A nanobody against the arginine-rich face of a WGR domain protein

The target is a WGR domain protein from Planctomycetia, and the site considered here is crowded with arginine. Such a surface poses a double problem. Its positive charges call for acidic partners, yet charge alone rarely makes a snug interface, so a binder must also fill the spaces between the arginines and meet the backbone and the few uncharged side chains nearby. The binder is a nanobody, a single antibody domain that reaches its target mainly through three loops, CDR1, CDR2 and CDR3. All structures and binding outcomes below are predictions computed from models of the two proteins together; none is a measurement.

Target sequence: MENLIRLAFEAHSIELNRHRHYEITVGRDLFDDWTVAIRYGRVGAGGQAQRWAAKQTADVKRLVSERLRRRLTAKKRIGCPYRLVMLDSAPGLDAAAWLPRELMARFF
Starting nanobody sequence: QVQLQESGGGLVQPGGSLRLSCSASGSTSSIDTMGWYRQALGKQRELVANIASDGLTYYIDSVKGRFTISRDNAKNMVYLQMNSLKPEDTAVYFCNADVFDEDGDDDEVQYWGQGTQVTVSS

Predicted starting complex, target first:
């Protein structure tokens, strides 16, 4: 399996005692399916992981976009906003096709 | 679902002590932060103290040094030891639990107890 895109976000509130991470990894598996792995929970503790596989990039891009947009409402939902803490992508990848600049800019 | 049950409230003189307890039952493995809020007559509910699953605590300034929150993860209990009580601590105290959403959206789901009255009067 090879990771093509890896994103990590953190949201923190001292008063609410919320220290959350949210990580999205897009890659390929041994069967040439596209994969998405999502990990989330409290920073430094055990959390939850979810995995999907799809034959077509459109399905993966849709899932990633939906999960990113959901993080944009975090301040209202969990009392603190997510901020990007890591972005890593494979050389030669058309990043704009996977991570639209206007969507990503909202996490800086 | 998580159910929360408080106990330990009562009437005490200024300078006295009380220990509040909260028992959590149901789907408790997804609880991150538990804590106490209080609501005095005619006022909004306010945070008092909380404690996360990793033991990290937070207190509002007005109770620091007087109140101690603690947690027994094996028994799904949270405790609030309240020392040096003042009339302004008079309120209904509510137990609260913050739970991770298991659908992968990390939404907040909060559960509340019914409350326990603490009255500090001479």
């Amino acid at each position: 399996m090879e990771n093509l895109i890896r994103l990590a976000f953190e949201a923190h509130s001292i008063e609410l005692n919320r220290h959350r991470h949210y990580e999205i990894t897009v890659g390929r598996d041994l069967f040439d399916d596209w994969t998405v792995a999502i990990r989330y929970g409290r920073v430094g503790a055990g959390g939850q992981a979810q995995r999907w596989a799809a034959k077509q990039t459109a399905d993966v891009k849709r899932l990633v976009s939906e999960r990113l947009r959901r993080r944009l409402t975090a301040k209202k939902r969990i009392g603190c906003p997510y901020r990007l803490v890591m972005l890593d992508s494979a050389p030669g990848l058309d990043a704009a096709a996977w991570l639209p600049r206007e969507l990503m800019a909202r996490f800086f | 679902q998580v159910q929360l049950q408080e106990s330990g409230g009562g009437l005490v003189q200024p300078g006295g002590s009380l220990r509040l307890s909260c028992s959590a039952s149901g789907s408790t493995s997804s609880i991150d932060t538990m804590g106490w809020y209080r609501q005095a007559l005619g006022k909004q509910r306010e945070l008092v103290a909380n404690i996360a699953s990793d033991g990290l605590t937070y207190y509002i300034d007005s109770v620091k040094g007087r109140f101690t929150i603690s947690r027994d993860n094996a028994k799904n209990m949270v405790y609030l030891q309240m020392n040096s009580l003042k009339p302004e601590d008079t309120a209904v105290y509510f137990c609260n639990a913050d739970v991770f959403d298991e659908d992968g959206d990390d939404d907040e789901v909060q559960y509340w107890g019914q409350g326990t009255q603490v009255t500090v009067s001479s």

Numbering runs sequentially along each chain. In the starting model, CDR1 and CDR2 sit near target Glu15, Asn17 and Arg42, while the long, acidic CDR3 faces Arg18, Arg20, Arg70, Arg71 and Arg77, along with Tyr40 and Tyr82. This starting design is the first reference; a variant replaces it only if its computed binding goes up.

The first variant pairs asparagine 50 to histidine, in CDR2, with glycine 104 to tyrosine, in CDR3. Asn50 hydrogen-bonds to the backbone of target Glu15 and to Asn17, and also packs against Asn17; Gly104 offers a backbone hydrogen bond to target Tyr40. The pair is predicted to be strongly deleterious, and the reference stays. The model finds no trustworthy placement, so there are no new contacts to read. Both new side chains are larger, which may crowd the site, but the pair cannot show which one matters.

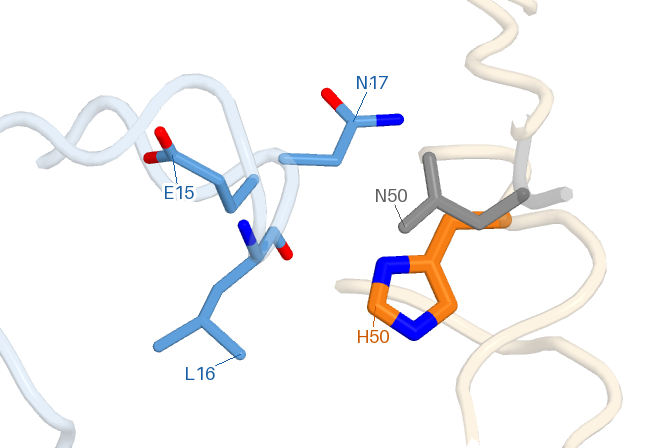
Asparagine 50 to histidine, near target Glu15, Leu16 and Asn17, with the old side chain in gray, the new one in orange and the target's residues in blue. In every panel, a dashed line is a polar contact in that particular model; a bond that most other predictions lack is treated as absent in the text.

The second variant combines aspartate 32 to proline, in CDR1, with tyrosine 58 to arginine, at the end of CDR2. Asp32 forms a salt bridge with target Arg42, and Tyr58 packs against Ile14 and Glu15. Computed binding goes down sharply, so neither substitution is kept. Again the binder's position is too uncertain to interpret. The loss of a negative charge and of an aromatic ring are both plausible causes, not separable here.

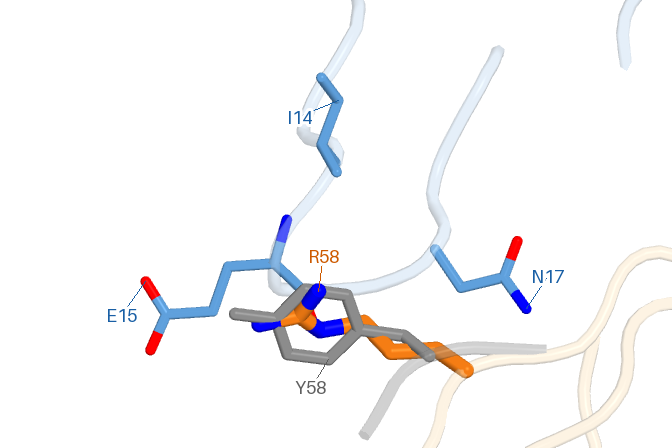
Tyrosine 58 to arginine, with target Ile14, Glu15 and Asn17.

Next come two CDR3 substitutions together: aspartate 98 to phenylalanine and aspartate 106 to tyrosine. Asp98 pairs with target Arg18. Asp106 is busier, with salt bridges to Arg71 and Arg77, a hydrogen bond to Tyr82, a backbone hydrogen bond to Arg20, and packing against Tyr22, Tyr40 and Tyr82. The double variant is predicted to be strongly deleterious, and the reference is unchanged. No reliable arrangement emerges, but removing two acids from an arginine-rich neighborhood probably costs charge pairing.

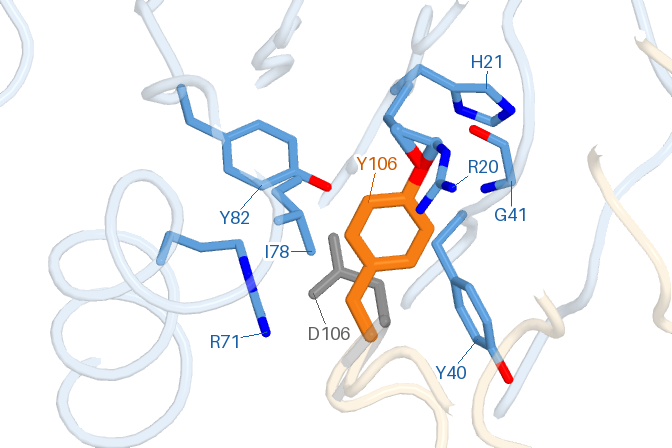
Aspartate 106 to tyrosine, with target Arg20, His21, Tyr40, Gly41, Arg71, Ile78 and Tyr82.

Another variant returns to CDR2 with asparagine 50 to arginine and serine 53 to phenylalanine. Asn50 has the contacts already described; Ser53 only grazes target Arg42. This pair, too, is strongly deleterious by prediction and is set aside. The modeled placement is not dependable. Arginine is much bulkier than asparagine and brings a positive charge to an already positive surface, a likely handicap, though phenylalanine 53 may share the blame.

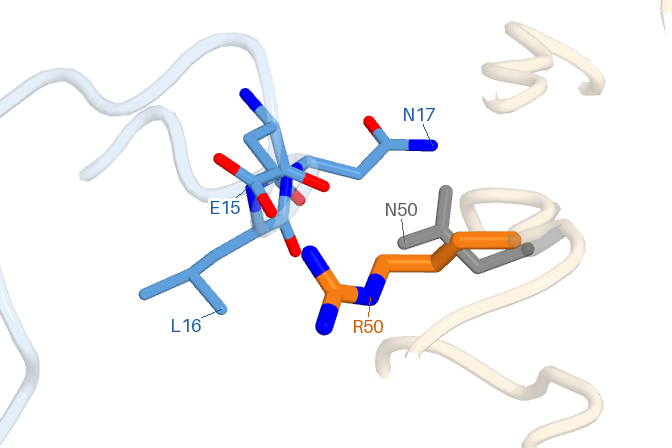
Asparagine 50 to arginine, laid onto the earlier design's pose, with target Glu15, Leu16 and Asn17.

Threonine 33 to valine is a single substitution in CDR1. The threonine side chain hydrogen-bonds to the backbone of target Asn17. Despite the loss of that bond, the variant is predicted to be beneficial, and Val33 is carried forward in the new reference. Valine now packs against Asn17, while Gly104 loses its backbone hydrogen bond to Tyr40 and Asp106 its packing there. Perhaps a nonpolar side chain is simply easier to bury at this spot than one with a hydroxyl; the contact changes alone do not settle it.

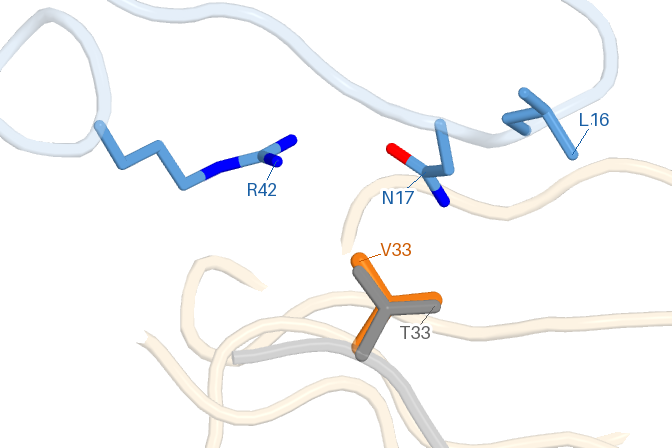
Threonine 33 to valine, with target Leu16, Asn17 and Arg42.

Phenylalanine 100 to glutamate puts one more acid into CDR3. Phe100 packs across target Arg20, Gly41 and Arg42. With two arginines so close, a glutamate might look attractive, yet computed binding goes down sharply and Phe100 stays. The variant has no pose worth trusting. One inference is that this position relies on nonpolar packing, which a charged side chain serves poorly.

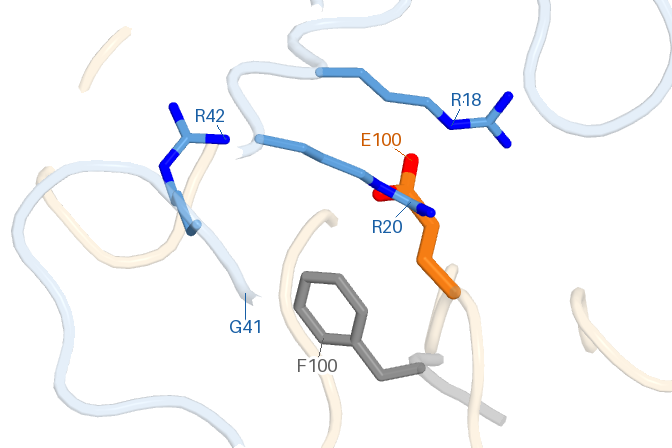
Phenylalanine 100 to glutamate, laid onto the earlier design's pose, with target Arg18, Arg20, Gly41 and Arg42.

Aspartate 105 to tyrosine also changes CDR3. Asp105 forms salt bridges with target Arg67 and Arg71. The substitution is predicted to be neutral, so the reference keeps its aspartate. Tyr105 packs against Arg67 and Arg70 and makes a backbone hydrogen bond to Arg71; Asp103 and Gly104 gain backbone hydrogen bonds to Gln50 and Tyr40. Aromatic packing on the arginines may roughly repay the lost charge pairs.

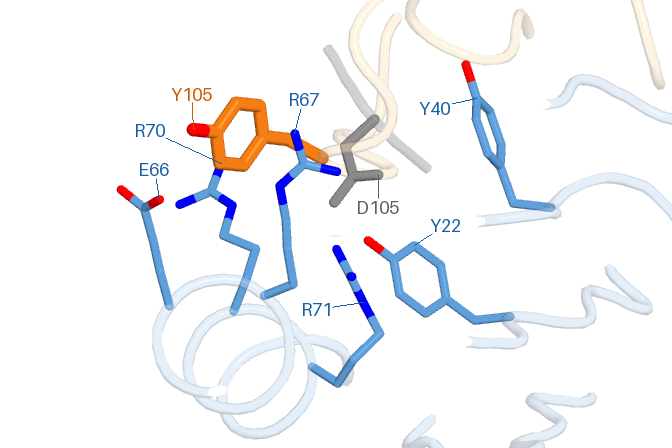
Aspartate 105 to tyrosine, with target Tyr22, Tyr40, Glu66, Arg67, Arg70 and Arg71.

Aspartate 32 to alanine tests this CDR1 position alone, removing the side chain that pairs with target Arg42. The variant is predicted to be deleterious, and Asp32 remains. Ala32 holds no lasting contact with the target, and Phe100 loses its packing on Arg42. Glu108 gains a salt bridge with Arg20, apparently without making up the difference. The missing negative charge is the likeliest reason.

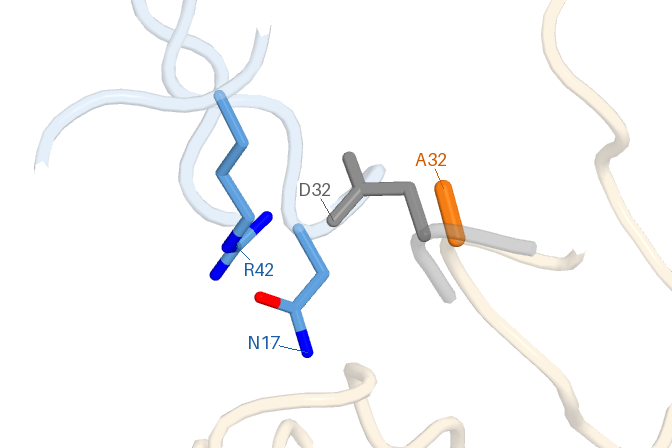
Aspartate 32 to alanine, with target Asn17 and Arg42.

Two acids change together in the next variant: aspartate 54 to glutamate, in CDR2, and aspartate 106 to histidine, in CDR3. Asp54 packs against target Arg42 and forms a salt bridge with it. Asp106, in the current reference model, makes only slight contact with Arg77. The prediction is strongly deleterious, and both aspartates stay. The binder cannot be placed with confidence. Glutamate keeps the charge but is longer, while histidine gives up the acid; either change could be responsible.

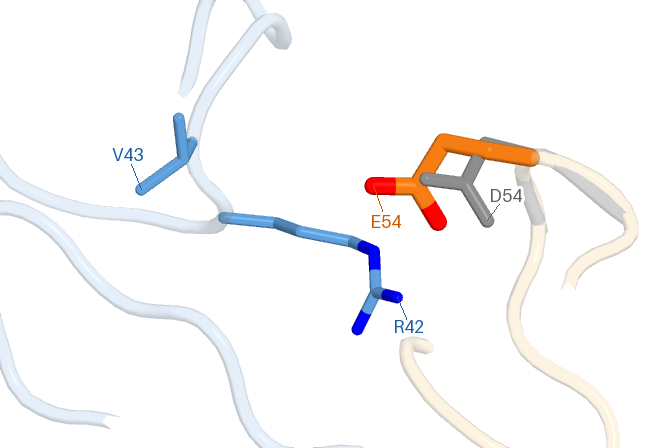
Aspartate 54 to glutamate, laid onto the earlier design's pose, with target Arg42 and Val43.

Phenylalanine 100 to isoleucine is joined by aspartate 107 to glutamate, both in CDR3. Phe100 packs on target Arg20, Gly41 and Arg42, and Asp107 makes slight contact with Arg70 and Arg77. Computed binding goes up, and both substitutions enter the reference. Ile100 keeps the old packing and adds Tyr40, whereas Glu107 settles on no particular target residue. Isoleucine preserves the nonpolar character of the position, which may help, but the pair leaves the credit undivided.

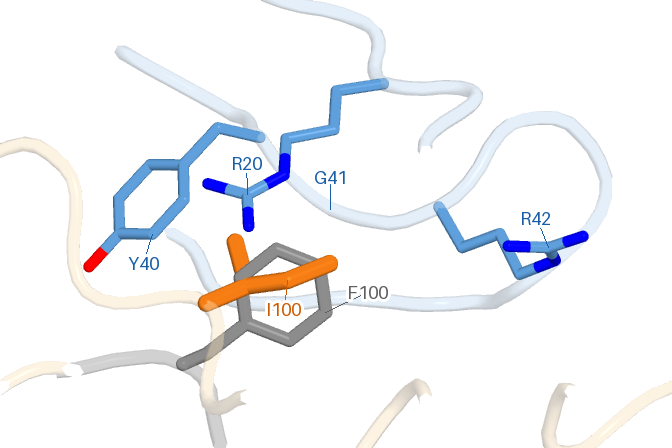
Phenylalanine 100 to isoleucine, with target Arg20, Tyr40, Gly41 and Arg42.

Aspartate 98 to proline acts on the CDR3 residue that now forms salt bridges with both Arg18 and Arg20 of the target. It is predicted to be deleterious, so Asp98 is retained. Pro98 makes only a glancing contact with Arg18, and Ile100 loses its packing on Gly41 and Arg42. An uncharged side chain cannot replace the acid's pairing with two arginines, a reasonable explanation for the drop.

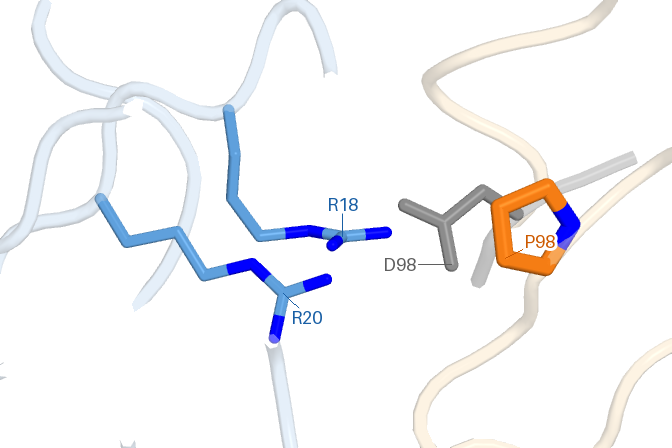
Aspartate 98 to proline, with target Arg18 and Arg20.

Alanine 52 to asparagine enlarges a small CDR2 side chain that packs against target Arg42. The effect is strongly deleterious by prediction, and Ala52 stays. The model offers no firm pose, so the cause is uncertain; a larger, polar side chain may not suit this close contact.

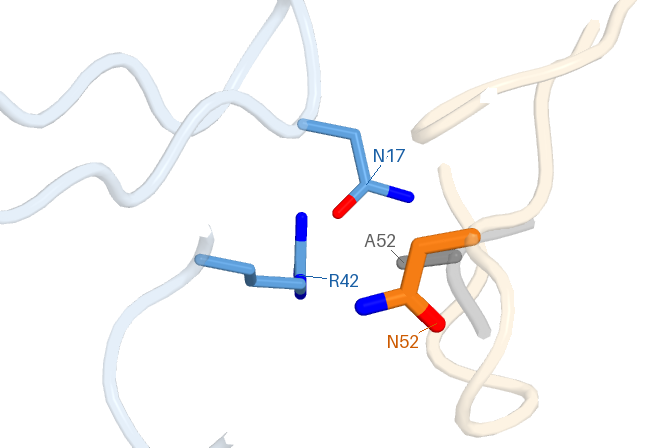
Alanine 52 to asparagine, with target Asn17 and Arg42.

Asparagine 50 to histidine now appears by itself, without the glycine 104 change that accompanied it earlier. Asn50 still bonds to the backbone of target Glu15 and to Asn17, and packs on Asn17. Computed binding goes down sharply, and Asn50 is kept. Yet His50 retains both hydrogen bonds and the packing, and even adds contact with Leu16. The contacts do not explain the loss; the histidine's greater size is only a possible factor.

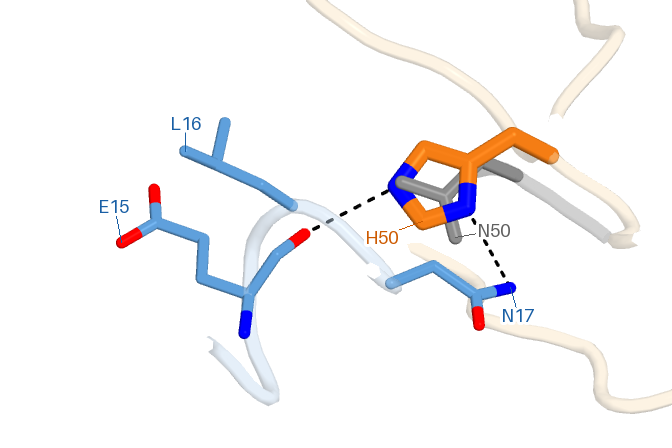
Asparagine 50 to histidine on its own, with target Glu15, Leu16 and Asn17.

Tyrosine 58 to leucine replaces the aromatic side chain that packs against target Ile14 and Glu15. The variant is predicted to be deleterious, leaving Tyr58 in place. Leu58 only skims those two residues, and Asn50 loses its bond to the Glu15 backbone and its packing on Asn17. Leucine is nonpolar but has no ring, and may therefore cover this edge less well.

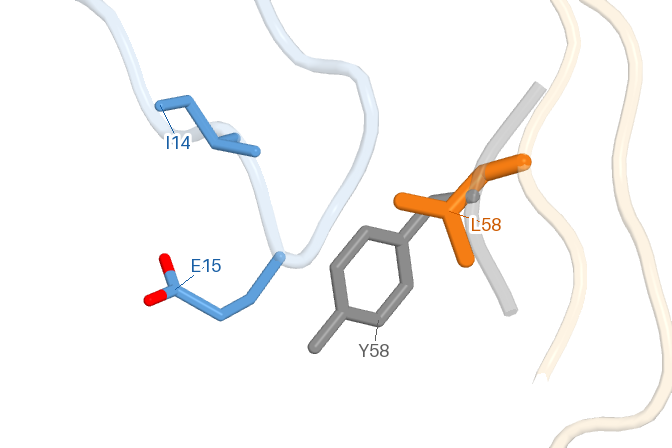
Tyrosine 58 to leucine, with target Ile14 and Glu15.

Aspartate 54 to glycine strips away the CDR2 side chain that both packs on target Arg42 and pairs with its charge. Binding is computed to fall steeply, and Asp54 remains. No dependable pose is available, but losing the acid opposite an arginine is a likely cause.

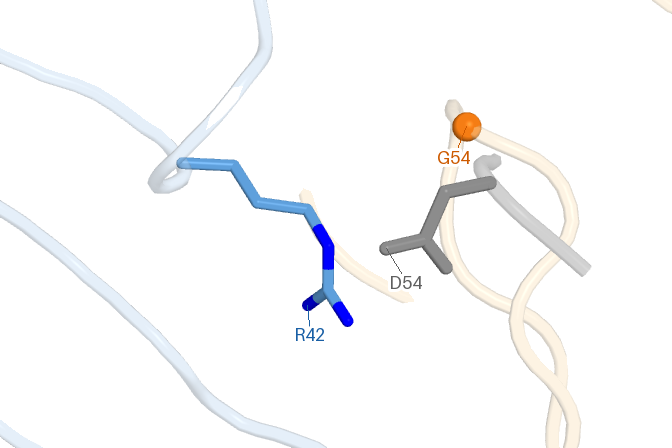
Aspartate 54 to glycine, with target Arg42.

Tyrosine 58 to glycine comes together with aspartate 101 to alanine, in CDR3. Tyr58 packs on target Ile14 and Glu15, while Asp101 lightly touches Tyr40. The double variant is predicted to be strongly deleterious and is not adopted. The binder lands in a different pose, with Gly58 lightly touching Arg51, Trp52 and Ala53 and Ala101 making no stable contact. Loss of the tyrosine ring may contribute, though the pair does not isolate it.

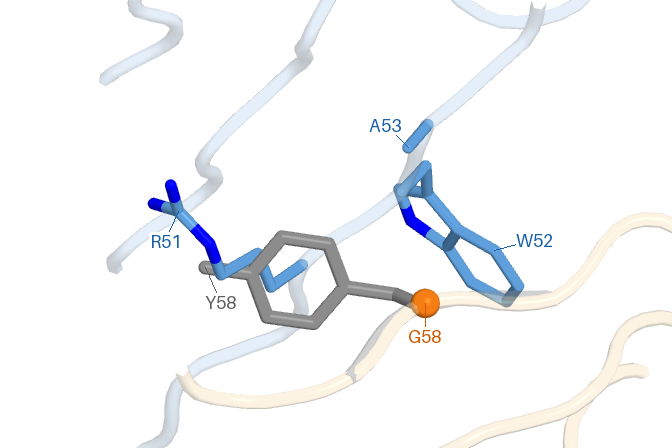
Tyrosine 58 to glycine, with the old binder laid onto the new pose and target Arg51, Trp52 and Ala53 shown.

Tyrosine 58 to aspartate swaps the same ring for an acid. The prediction is again strongly deleterious, and the reference keeps Tyr58. The pose shifts: Asp58 only brushes target Arg42, Asp32 trades its salt bridge with Arg42 for a hydrogen bond to that residue's backbone and packing on Gly41, Val33 moves its packing from Asn17 to Arg42, and Asn50 loses its bond to the Glu15 backbone. A small charged side chain seems a poor substitute for aromatic packing.

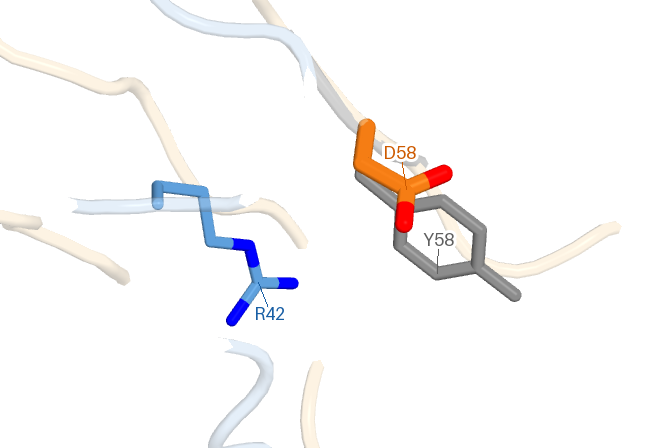
Tyrosine 58 to aspartate, with the old binder laid onto the new pose and target Arg42 shown.

Glutamate 102 to proline removes a well-connected CDR3 acid. Glu102 forms salt bridges with target Arg20, Arg71 and Arg77, packs on Tyr40 and Tyr82, and hydrogen-bonds to Tyr82. Even so, the variant is predicted to be beneficial, and Pro102 joins the reference. It contributes a backbone hydrogen bond to Tyr40, while Asp106 gains a salt bridge with Arg20. Neighboring acids may cover part of the lost charge, but the contacts do not fully account for the gain.

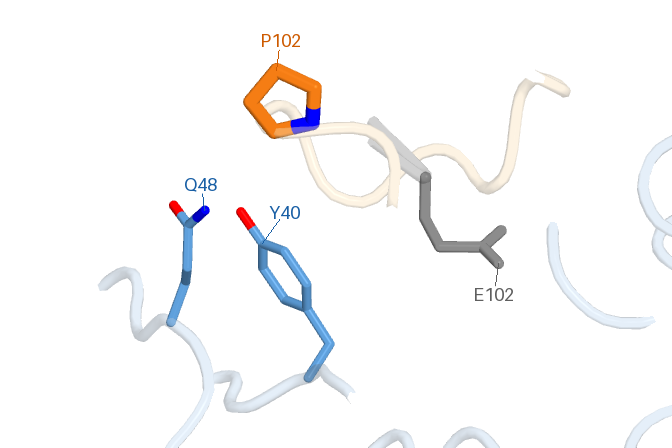
Glutamate 102 to proline, with the old binder laid onto the new pose and target Tyr40 and Gln48 shown.

This last reference is the best design overall, with computed binding far above the starting design's. It carries Val33, Ile100, Pro102 and Glu107.

Final nanobody sequence: QVQLQESGGGLVQPGGSLRLSCSASGSTSSIDVMGWYRQALGKQRELVANIASDGLTYYIDSVKGRFTISRDNAKNMVYLQMNSLKPEDTAVYFCNADVIDPDGDDEEVQYWGQGTQVTVSS

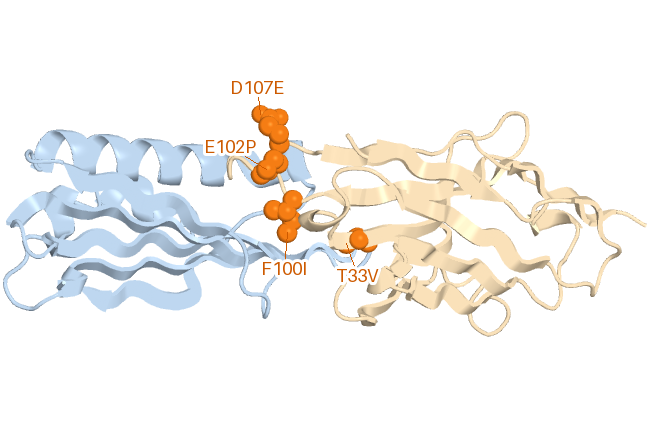
The whole final complex, with the target in pale blue, the binder in pale orange and the side chains that differ from the start as orange spheres.

What this target wants, as far as the predictions go, is acids at selected places and well-fitted, less charged contacts between them. In CDR1 and CDR2, the binder's Asp32 and Asp54 both pair with target Arg42, and the predictions favor keeping them: alanine at 32 and glycine at 54 each lower computed binding. Glutamate at 54 appears only alongside another change, so its own effect is unknown. Between these acids, small Ala52 packs on Arg42, and asparagine there is unfavorable.

Near target Glu15 and Asn17, the predictions favor asparagine at 50, valine at 33 and tyrosine at 58. Histidine at 50 fares badly even with its contacts intact, a reminder that a good contact list does not guarantee a good prediction. At 58, leucine and aspartate each fail alone, and arginine and glycine fail in pairs, which together point to a need for the aromatic ring.

In CDR3, Asp98 is worth keeping for Arg18 and Arg20, and position 100 favors a nonpolar side chain over glutamate, though isoleucine's advantage over phenylalanine is not separated from the change at 107. Asp106 pairs with Arg20 and Arg71 in the final model, but its substitutions were never seen alone. Not every acid is essential: tyrosine at 105 is neutral, and proline at 102 is beneficial. The predictions therefore favor placing negative charge where it pairs well, not adding it everywhere, and avoiding bulky or charged replacements where a small or nonpolar side chain already fits.